Side-chain replacements in a minibinder directed at an Enterobacterales toxin

The target was the toxin of a phage/plasmid maintenance toxin/antidote system from Enterobacterales: MIFLTANDIAEFNAEIIPNGRPDNSKIEAVASRVLNAHHYDNVDDVYQLAAIYLIAISRGHIFLDGNKRTAFQSMALFLGINGVDLCASNQLEELTVEAAQGKIGVEQITEQLRELTE

The starting design was a 92-residue minibinder: SRPLRPVSIRITDELGVDIYVGGDNPVPLRVEPDIVKKFLAKVVKADDRAIKVLAWFFLSKYRARLGLRSKELRRLFEQFVEIVEKYRDENQ

Computed backbone of the complex, before any changes:
Amino acid sequence: MIFLTANDIAEFNAEIIPNGRPDNSKIEAVASRVLNAHHYDNVDDVYQLAAIYLIAISRGHIFLDGNKRTAFQSMALFLGINGVDLCASNQLEELTVEAAQGKIGVEQITEQLRELTE
Amino acid sequence: SRPLRPVSIRITDELGVDIYVGGDNPVPLRVEPDIVKKFLAKVVKADDRAIKVLAWFFLSKYRARLGLRSKELRRLFEQFVEIVEKYRDENQ
């Protein structure tokens, strides 16, 4: 399973928002949070790990702008390089907004991602 | 559902990228050398993990323009990783 680094996430934001002014310590914390879920909490579900990226980036105030878009892109790229292709859709946009607002948690996001890739 | 289209990808002598979709369809989508050189500059510094991230991200930008289905994108990705790894190894 291939994980995203802090540099990967920062570069995704830079492609979306010039001068996004990333908080490097917060980006490192996101990358570590996903790795720790996998290594120490035994999370092996690619959809659950993707949901952690979405939540952590969208709610973390990591960038001056583009947090939701960077969160979605990071989640989608993580799934894609690990064999799960997400196509953009209205449902995924709504999911991303709800996740960023704290209206849904990791379990609900995980389940919705599975449904949307079938 | 319709059959998958054959796909291929190459790095040109001028350091652009040509992406072919379809059978004897001779006209590739061409990514200009200015764009590709920036990508390749990252590639020569990348380990095997980073190459996969860079390759997938690069290809995903052209998915809509090429009308790529998931399996077509996956086949292009597998080919692109191979040629990008070869480029890195030859340009260390």

The site on the target combined a nonpolar surface (Ile2, Phe12, Leu77, Gly80 and Ile81) with an acidic helical face (Asp8, Glu11 and Glu15) and a loop carrying Asp85. The binder met it mainly through its second helix, with further contacts from the first and third.

All structures described here, and every gain, loss or lack of change, were computed rather than measured. Each design was made from, and compared with, the reference, meaning the best design so far. Replaced residues always belong to the binder, and their contact partners to the target.

1. V53H replaced a valine of the starting design that lay against target Asp8 and Phe12. Predicted affinity was far lower, and the binder could not be placed reliably. The larger, polar imidazole was probably a poor fit where a compact nonpolar group had been.

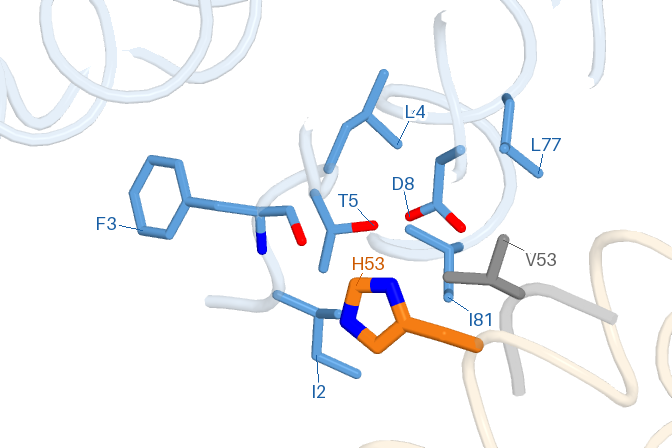
V53H near target Asp8, Leu77 and Ile81, with the old side chain gray, the new one orange and target residues blue. Here and below, any dashes link polar atoms that lie close in one sampled model; some don't hold up in repeat predictions, and the text doesn't count them.

2. R49S+K52T+W56L+S70K altered Arg49, which touched Ile2, hydrogen-bonded to the Phe3 backbone and paired with Asp8. Lys52 had also touched Ile2, Trp56 had covered Gly80 and Ile81, and Ser70 had hydrogen-bonded to Asp85. The design was expected to be a much weaker binder. No dependable complex emerged, and the loss could not be assigned to any one replacement.

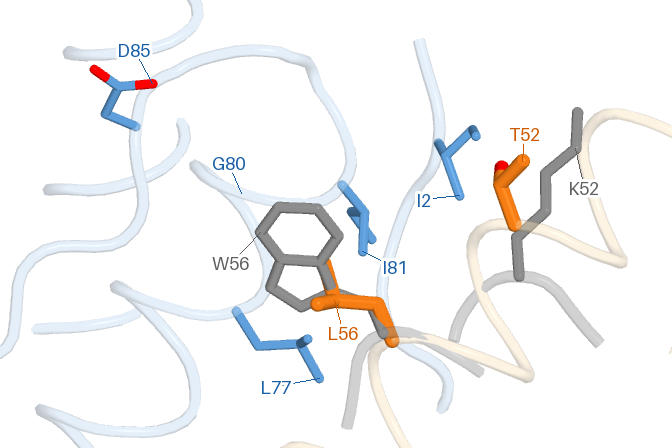
W56L and K52T beside target Ile2, Gly80 and Ile81.

3. R49W+F57I+S70Y changed Arg49 and Ser70, the partners of Asp8 and Asp85, along with Phe57, which rested on Phe12, Glu15, Gln73 and Leu77. The set was predicted to be strongly deleterious, and the binding arrangement was uncertain. Giving up a salt bridge and a broad aromatic contact together was a plausible cause.

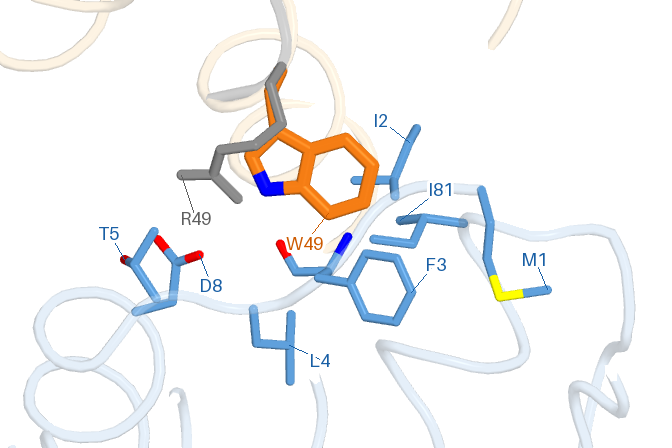
R49W, overlaid on the reference pose, near target Ile2, Phe3 and Asp8.

4. In K42E+W56K+K61T+R74K, the original lysines had paired with Glu11 and Glu15, Trp56 had covered Gly80 and Ile81, and Arg74 had hydrogen-bonded to the Gly80 backbone. Predicted affinity was much lower, with no trustworthy model of the complex. An acid facing Glu11 and a charge over the nonpolar surface may both have been unfavorable.

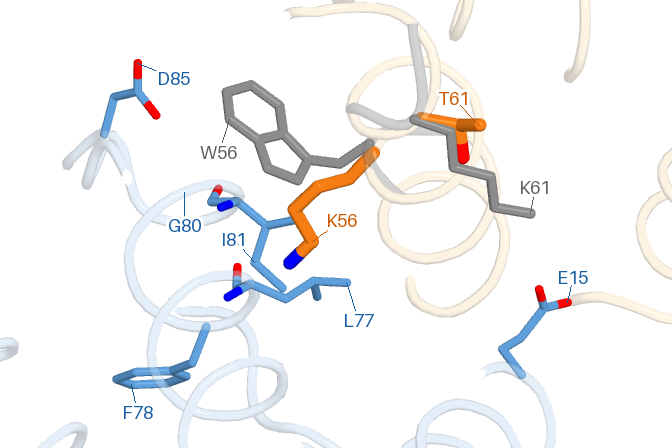
W56K and K61T, overlaid on the reference pose, near target Glu15, Gly80 and Ile81.

5. F57P+K61L+S70D+R74E exchanged the ring on Phe12 and Leu77 and the polar partners of Glu15, Asp85 and Gly80. A far weaker binder was expected, and its position remained unresolved. Proline may have distorted the second helix, while the added negative charge probably suited this acidic site poorly.

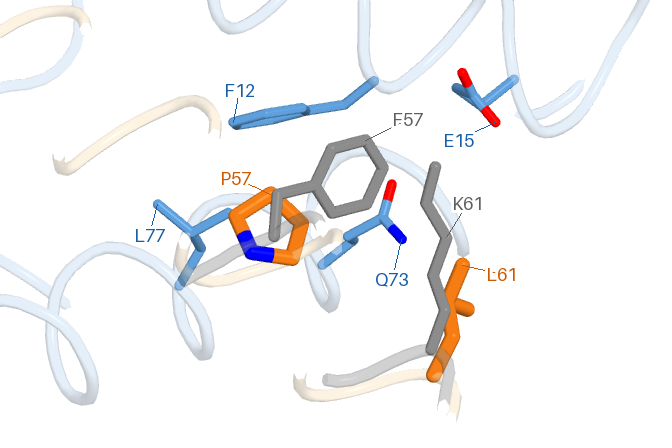
F57P and K61L, overlaid on the reference pose, with target Phe12, Glu15, Gln73 and Leu77.

6. A50K lengthened an alanine in the second helix that had no consistent contact with the target. It was predicted to be beneficial, and this design became the reference. Lys50 formed salt bridges with Asp8 and Glu11 and a hydrogen bond to Asn7. Binder Val53 gained contact with Leu77, while binder Lys42 lost its pairing with Glu11. The long, positive side chain apparently reached acidic groups that alanine could not.

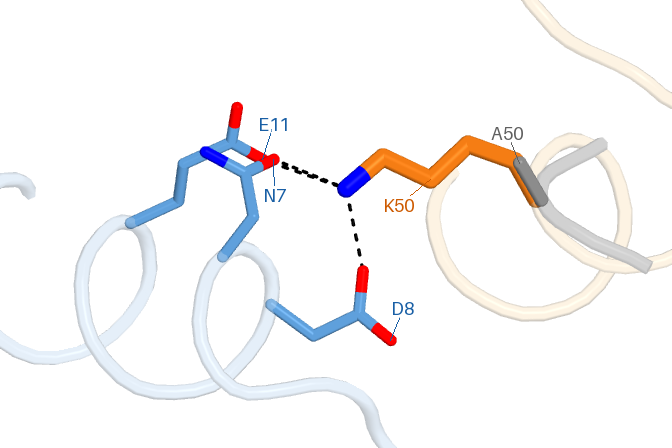
A50K with target Asn7, Asp8 and Glu11.

7. R49H+R63N+S70K replaced the arginines paired with Asp8 and Asp85, and the serine bonded to Asp85. Predicted affinity was far lower. His49 kept the Ile2 and Phe3 contacts but not the salt bridge, Asn63 only grazed Asp85, and Lys70 lay against it without a hydrogen bond. Binder Val53 also left Leu77. Lost charge pairing at both ends of the second helix was a likely explanation.

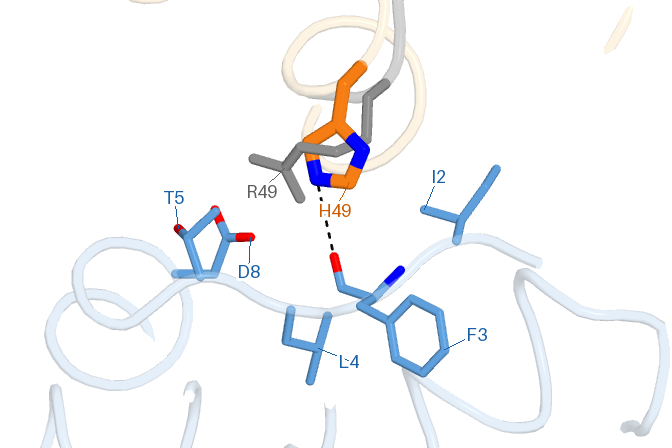
R49H beside target Ile2, Phe3 and Asp8.

8. S70Q+L73M+R74G modified the third helix, where Ser70 bonded to Asp85, Leu73 brushed it, and Arg74 contacted Gly80 and Gly83. The combination was predicted to be neutral and was not retained. Gln70 hydrogen-bonded to the Asp85 backbone and touched Cys87, Met73 stayed marginal, and Gly74 had no lasting partner. Binder Trp56 reached Asp85, while Lys50 lost its bond to Asn7. Either gains offset losses or the Arg74 contacts mattered little here.

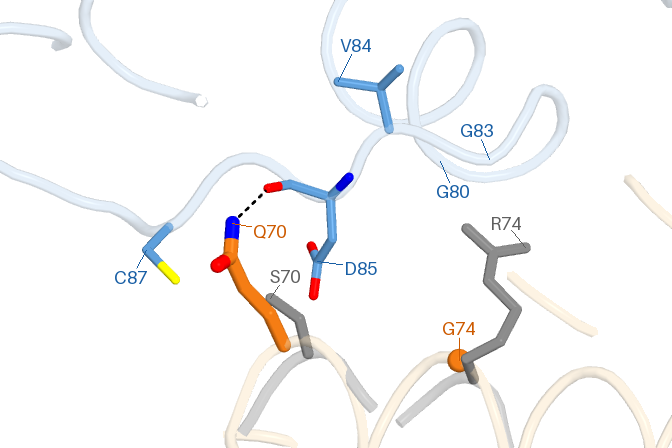
S70Q and R74G near target Gly80, Gly83, Asp85 and Cys87.

9. K52R+F57L+S70D+R74G changed Lys52 on Ile2 and Phe57 on the patch around Phe12, together with the third-helix partners of Asp85 and Gly80. The design was expected to be a much weaker binder. Leu57 kept only Phe12, and Arg52 and Gly74 scarcely reached the target, although Asp70 hydrogen-bonded to the Cys87 backbone. Because R74G had been tolerated in design 8, the reduced packing at position 57 or the acid beside Asp85 seemed likelier causes.

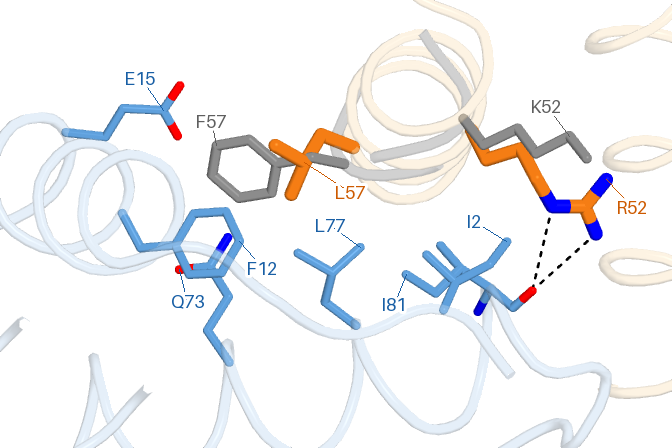
F57L and K52R with target Ile2, Phe12, Glu15, Gln73 and Leu77.

10. K50Y put an aromatic ring in place of the lysine that engaged Asn7, Asp8 and Glu11. The replacement was predicted to be strongly deleterious. Tyr50 kept only a hydrogen bond to Glu11, and binder Val53 lost contact with Phe12. Together with design 6, this suggested that position 50 needed positive charge more than bulk or hydrogen bonding.

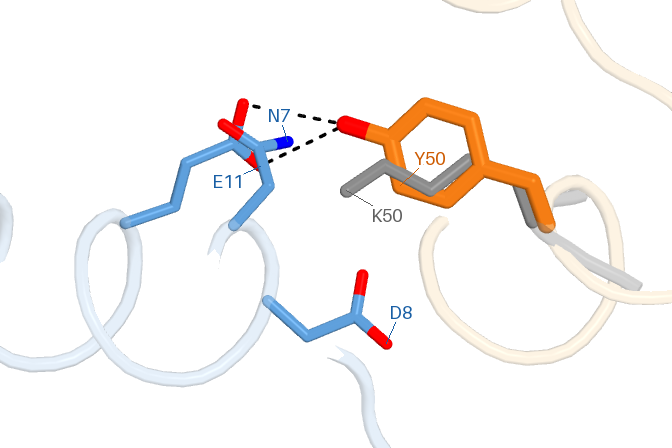
K50Y with target Asn7, Asp8 and Glu11.

11. K52L+F57Y+R74Y replaced the lysine on Ile2, the phenylalanine on the Phe12 patch and the arginine on Gly80 and Gly83. Predicted affinity was higher, making this the reference. Leu52 and Tyr57 preserved their predecessors' contacts, as did Tyr74, which added a hydrogen bond to the Val84 backbone. That bond, or a more hydrophobic neighbor for Ile2, may have helped, but neither was tested alone.

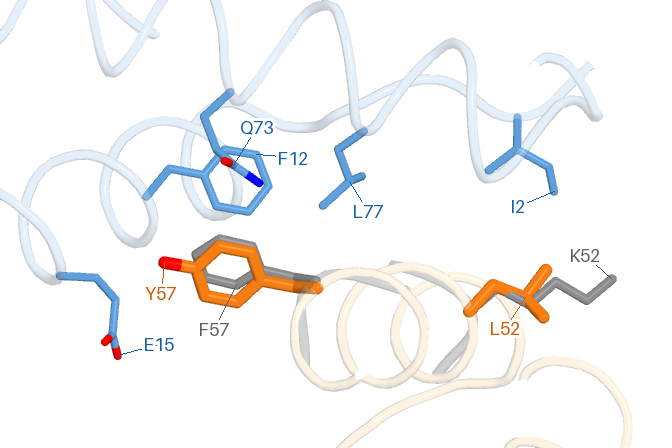
F57Y and K52L with target Ile2, Phe12, Glu15, Gln73 and Leu77.

12. W56Y substituted a smaller aromatic group for the tryptophan spanning Leu77, Gly80 and Ile81. Predicted affinity was essentially unchanged, and the reference kept Trp56. Tyr56 still covered Gly80 and Ile81 but not Leu77, and binder Val53 no longer touched Asp8. Either flat ring could probably lie over the helix backbone left exposed by target Gly80.

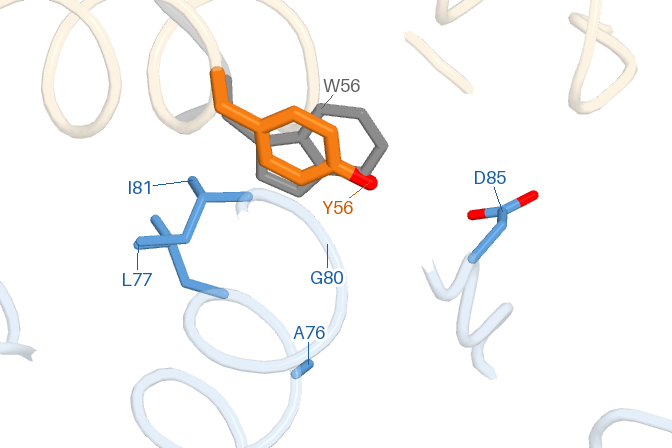
W56Y beside target Leu77, Gly80 and Ile81.

13. R49N+V53F+S60T altered the arginine paired with Asp8, the valine among Asp8, Phe12 and Leu77, and a serine just within reach of Gln73. The set was predicted to be highly deleterious and gave no credible bound structure. Phenylalanine may have crowded position 53, as histidine may have in design 1, though losing Arg49 could also account for the result.

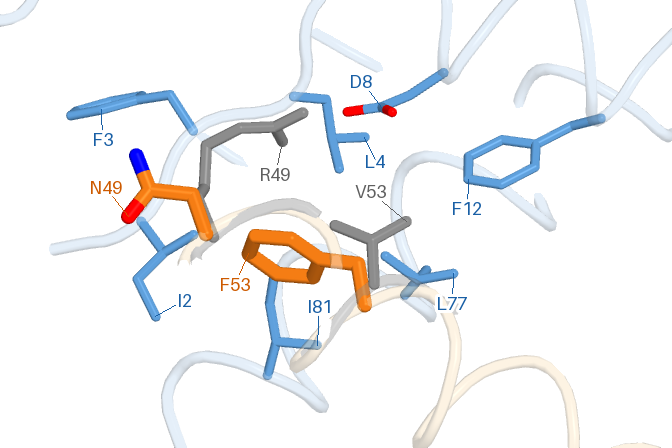
V53F and R49N, overlaid on the reference pose, near target Ile2, Asp8, Phe12 and Leu77.

14. R49L+K50S+S70N removed the neighboring basic residues that paired with Asp8 and Glu11, and changed the serine bonded to Asp85. The design was expected to be a far weaker binder, and its contacts could not be established. The acidic face had presumably lost its main countercharges.

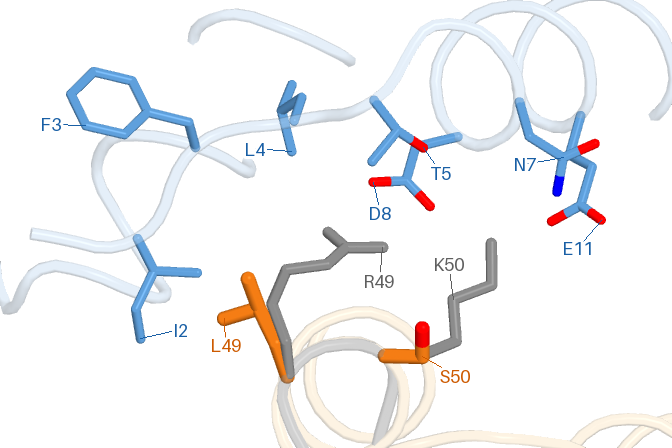
R49L and K50S, overlaid on the reference pose, near target Phe3, Asp8 and Glu11.

15. L52F+S70Y+Y74V enlarged the residues on Ile2 and Asp85 and shortened the tyrosine bonded to the Gly80 and Val84 backbones. Predicted affinity was much lower, and the binder moved on the target. Phe52 made no persistent contact, Tyr70 lay along Asp85, Leu86 and Leu92, and Val74 touched Gly80. Binder Arg49 lost Ile2, Lys50 lost Asp8, and Val53 lost Leu77. Accommodating the new rings may have displaced the second helix.

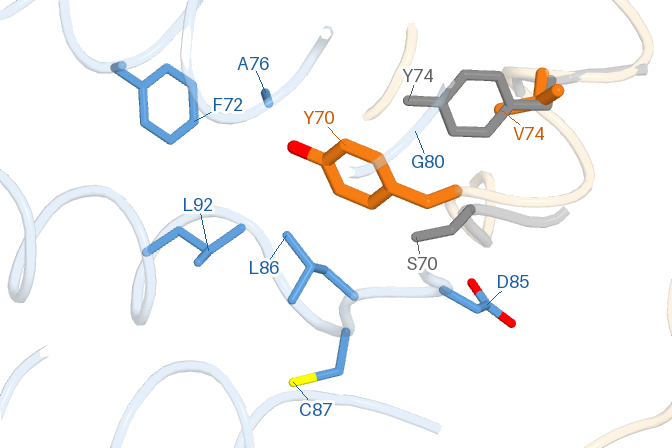
S70Y and Y74V near target Gly80, Asp85, Leu86 and Leu92, with the reference overlaid on the new pose.

16. D24E+Y57F+S70P+Y74R changed a loop aspartate with no regular partner, the tyrosine on the Phe12 patch, the serine bonded to Asp85, and the tyrosine bonded to Gly80 and Val84. The design was expected to be a stronger binder and became the reference. Glu24 remained unengaged, Phe57 kept the same partners, and Pro70 rested on Asp85 and Cys87. Arg74 bonded to Gly80 and took over the Asp85 salt bridge from binder Arg63, which now bonded to the Leu86 backbone. Binder Ser60 gained a hydrogen bond to Gln73, while Lys42 lost a pairing with Glu15. Proline may have steadied the third helix against the target loop, although its contribution was not isolated.

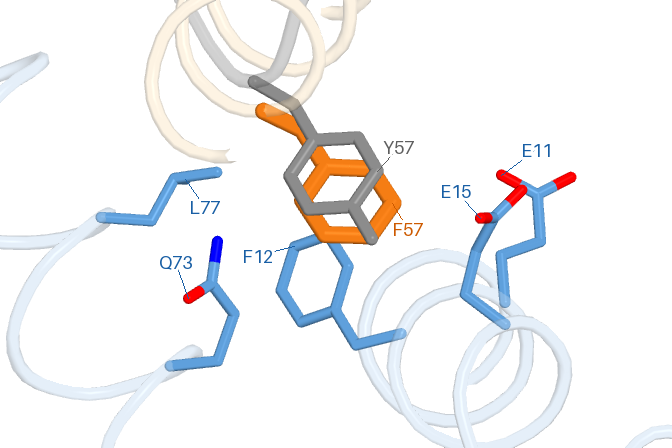
Y57F with target Phe12, Glu15, Gln73 and Leu77.

17. K42I+L52Q+W56Y+F57I replaced an unengaged lysine, a leucine now only brushing Ile2 and Ile81, and the aromatic pair over Gly80 and Phe12. Predicted affinity was far lower. Ile42 stayed free, Gln52 touched Ile2, and Tyr56 added a hydrogen bond to Asp85, but Ile57 reached neither Glu15 nor Gln73. Binder Val53, Ser60 and Pro70 lost contacts with Phe12, Gln73 and Asp85, respectively. Since W56Y alone had been neutral, losing the ring at position 57 was the leading suspect.

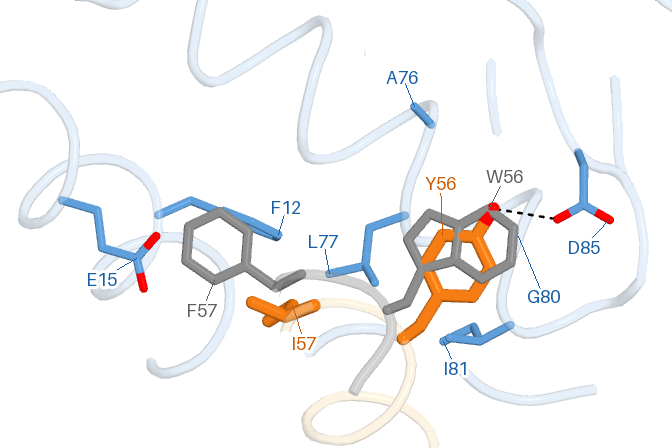
W56Y and F57I near target Phe12, Leu77, Gly80, Ile81 and Asp85.

18. R49E+L54G+R63K reversed the charge facing Asp8, removed a leucine with no stable target contact, and changed the arginine bonded to Leu86. The combination was predicted to be strongly deleterious. Lys63 preserved that bond, but Glu49 retained only Ile2. Binder Lys50 lost its salt bridges and Val53 lost Phe12, although Lys42 regained Glu11. Repulsion from target Asp8 was a likely cause, perhaps compounded by glycine loosening the helix.

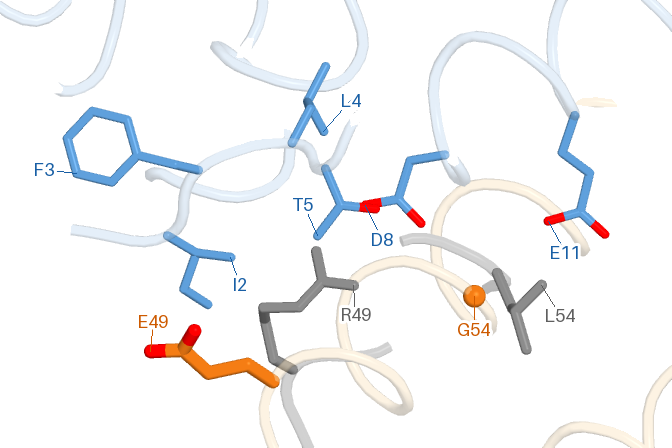
R49E and L54G near target Ile2, Phe3, Asp8 and Glu11.

Design 16 was the best overall. It differed from the start by D24E+A50K+K52L+S70P, had a confidently modelled interface, and was expected to be a much stronger binder than the starting design. Its sequence was: SRPLRPVSIRITDELGVDIYVGGENPVPLRVEPDIVKKFLAKVVKADDRKILVLAWFFLSKYRARLGLRPKELRRLFEQFVEIVEKYRDENQ

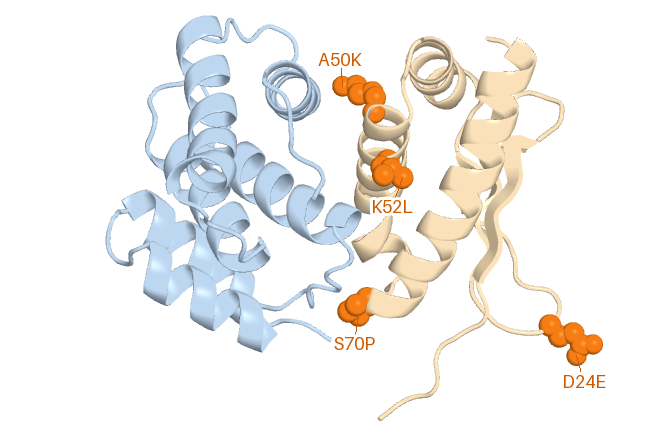
The final complex, with the target pale blue, the binder pale orange and side chains that differ from the start as orange spheres.

The predictions favored a binder whose second helix combined positive charge with closely fitted nonpolar groups. Arg49 and Lys50 matched target Asp8 and Glu11, with the clearest evidence at position 50, while Lys61 paired with Glu15. The nonpolar surface was best served by a compact valine at binder position 53, tryptophan or tyrosine at 56, and phenylalanine or tyrosine at 57. Near the target's Asp85 loop, several arrangements were tolerated, and the best used binder Pro70 for packing, Arg63 and Arg74 for backbone hydrogen bonds, and Arg74 for the salt bridge.

The predictions disfavored removing or reversing the charge at binder positions 49 and 50, placing a ring at 53, giving up the ring at 56 or 57, and putting tyrosine or a charged residue at 70. Apart from K50Y and V53H, these cautions came from combined replacements and were therefore less certain.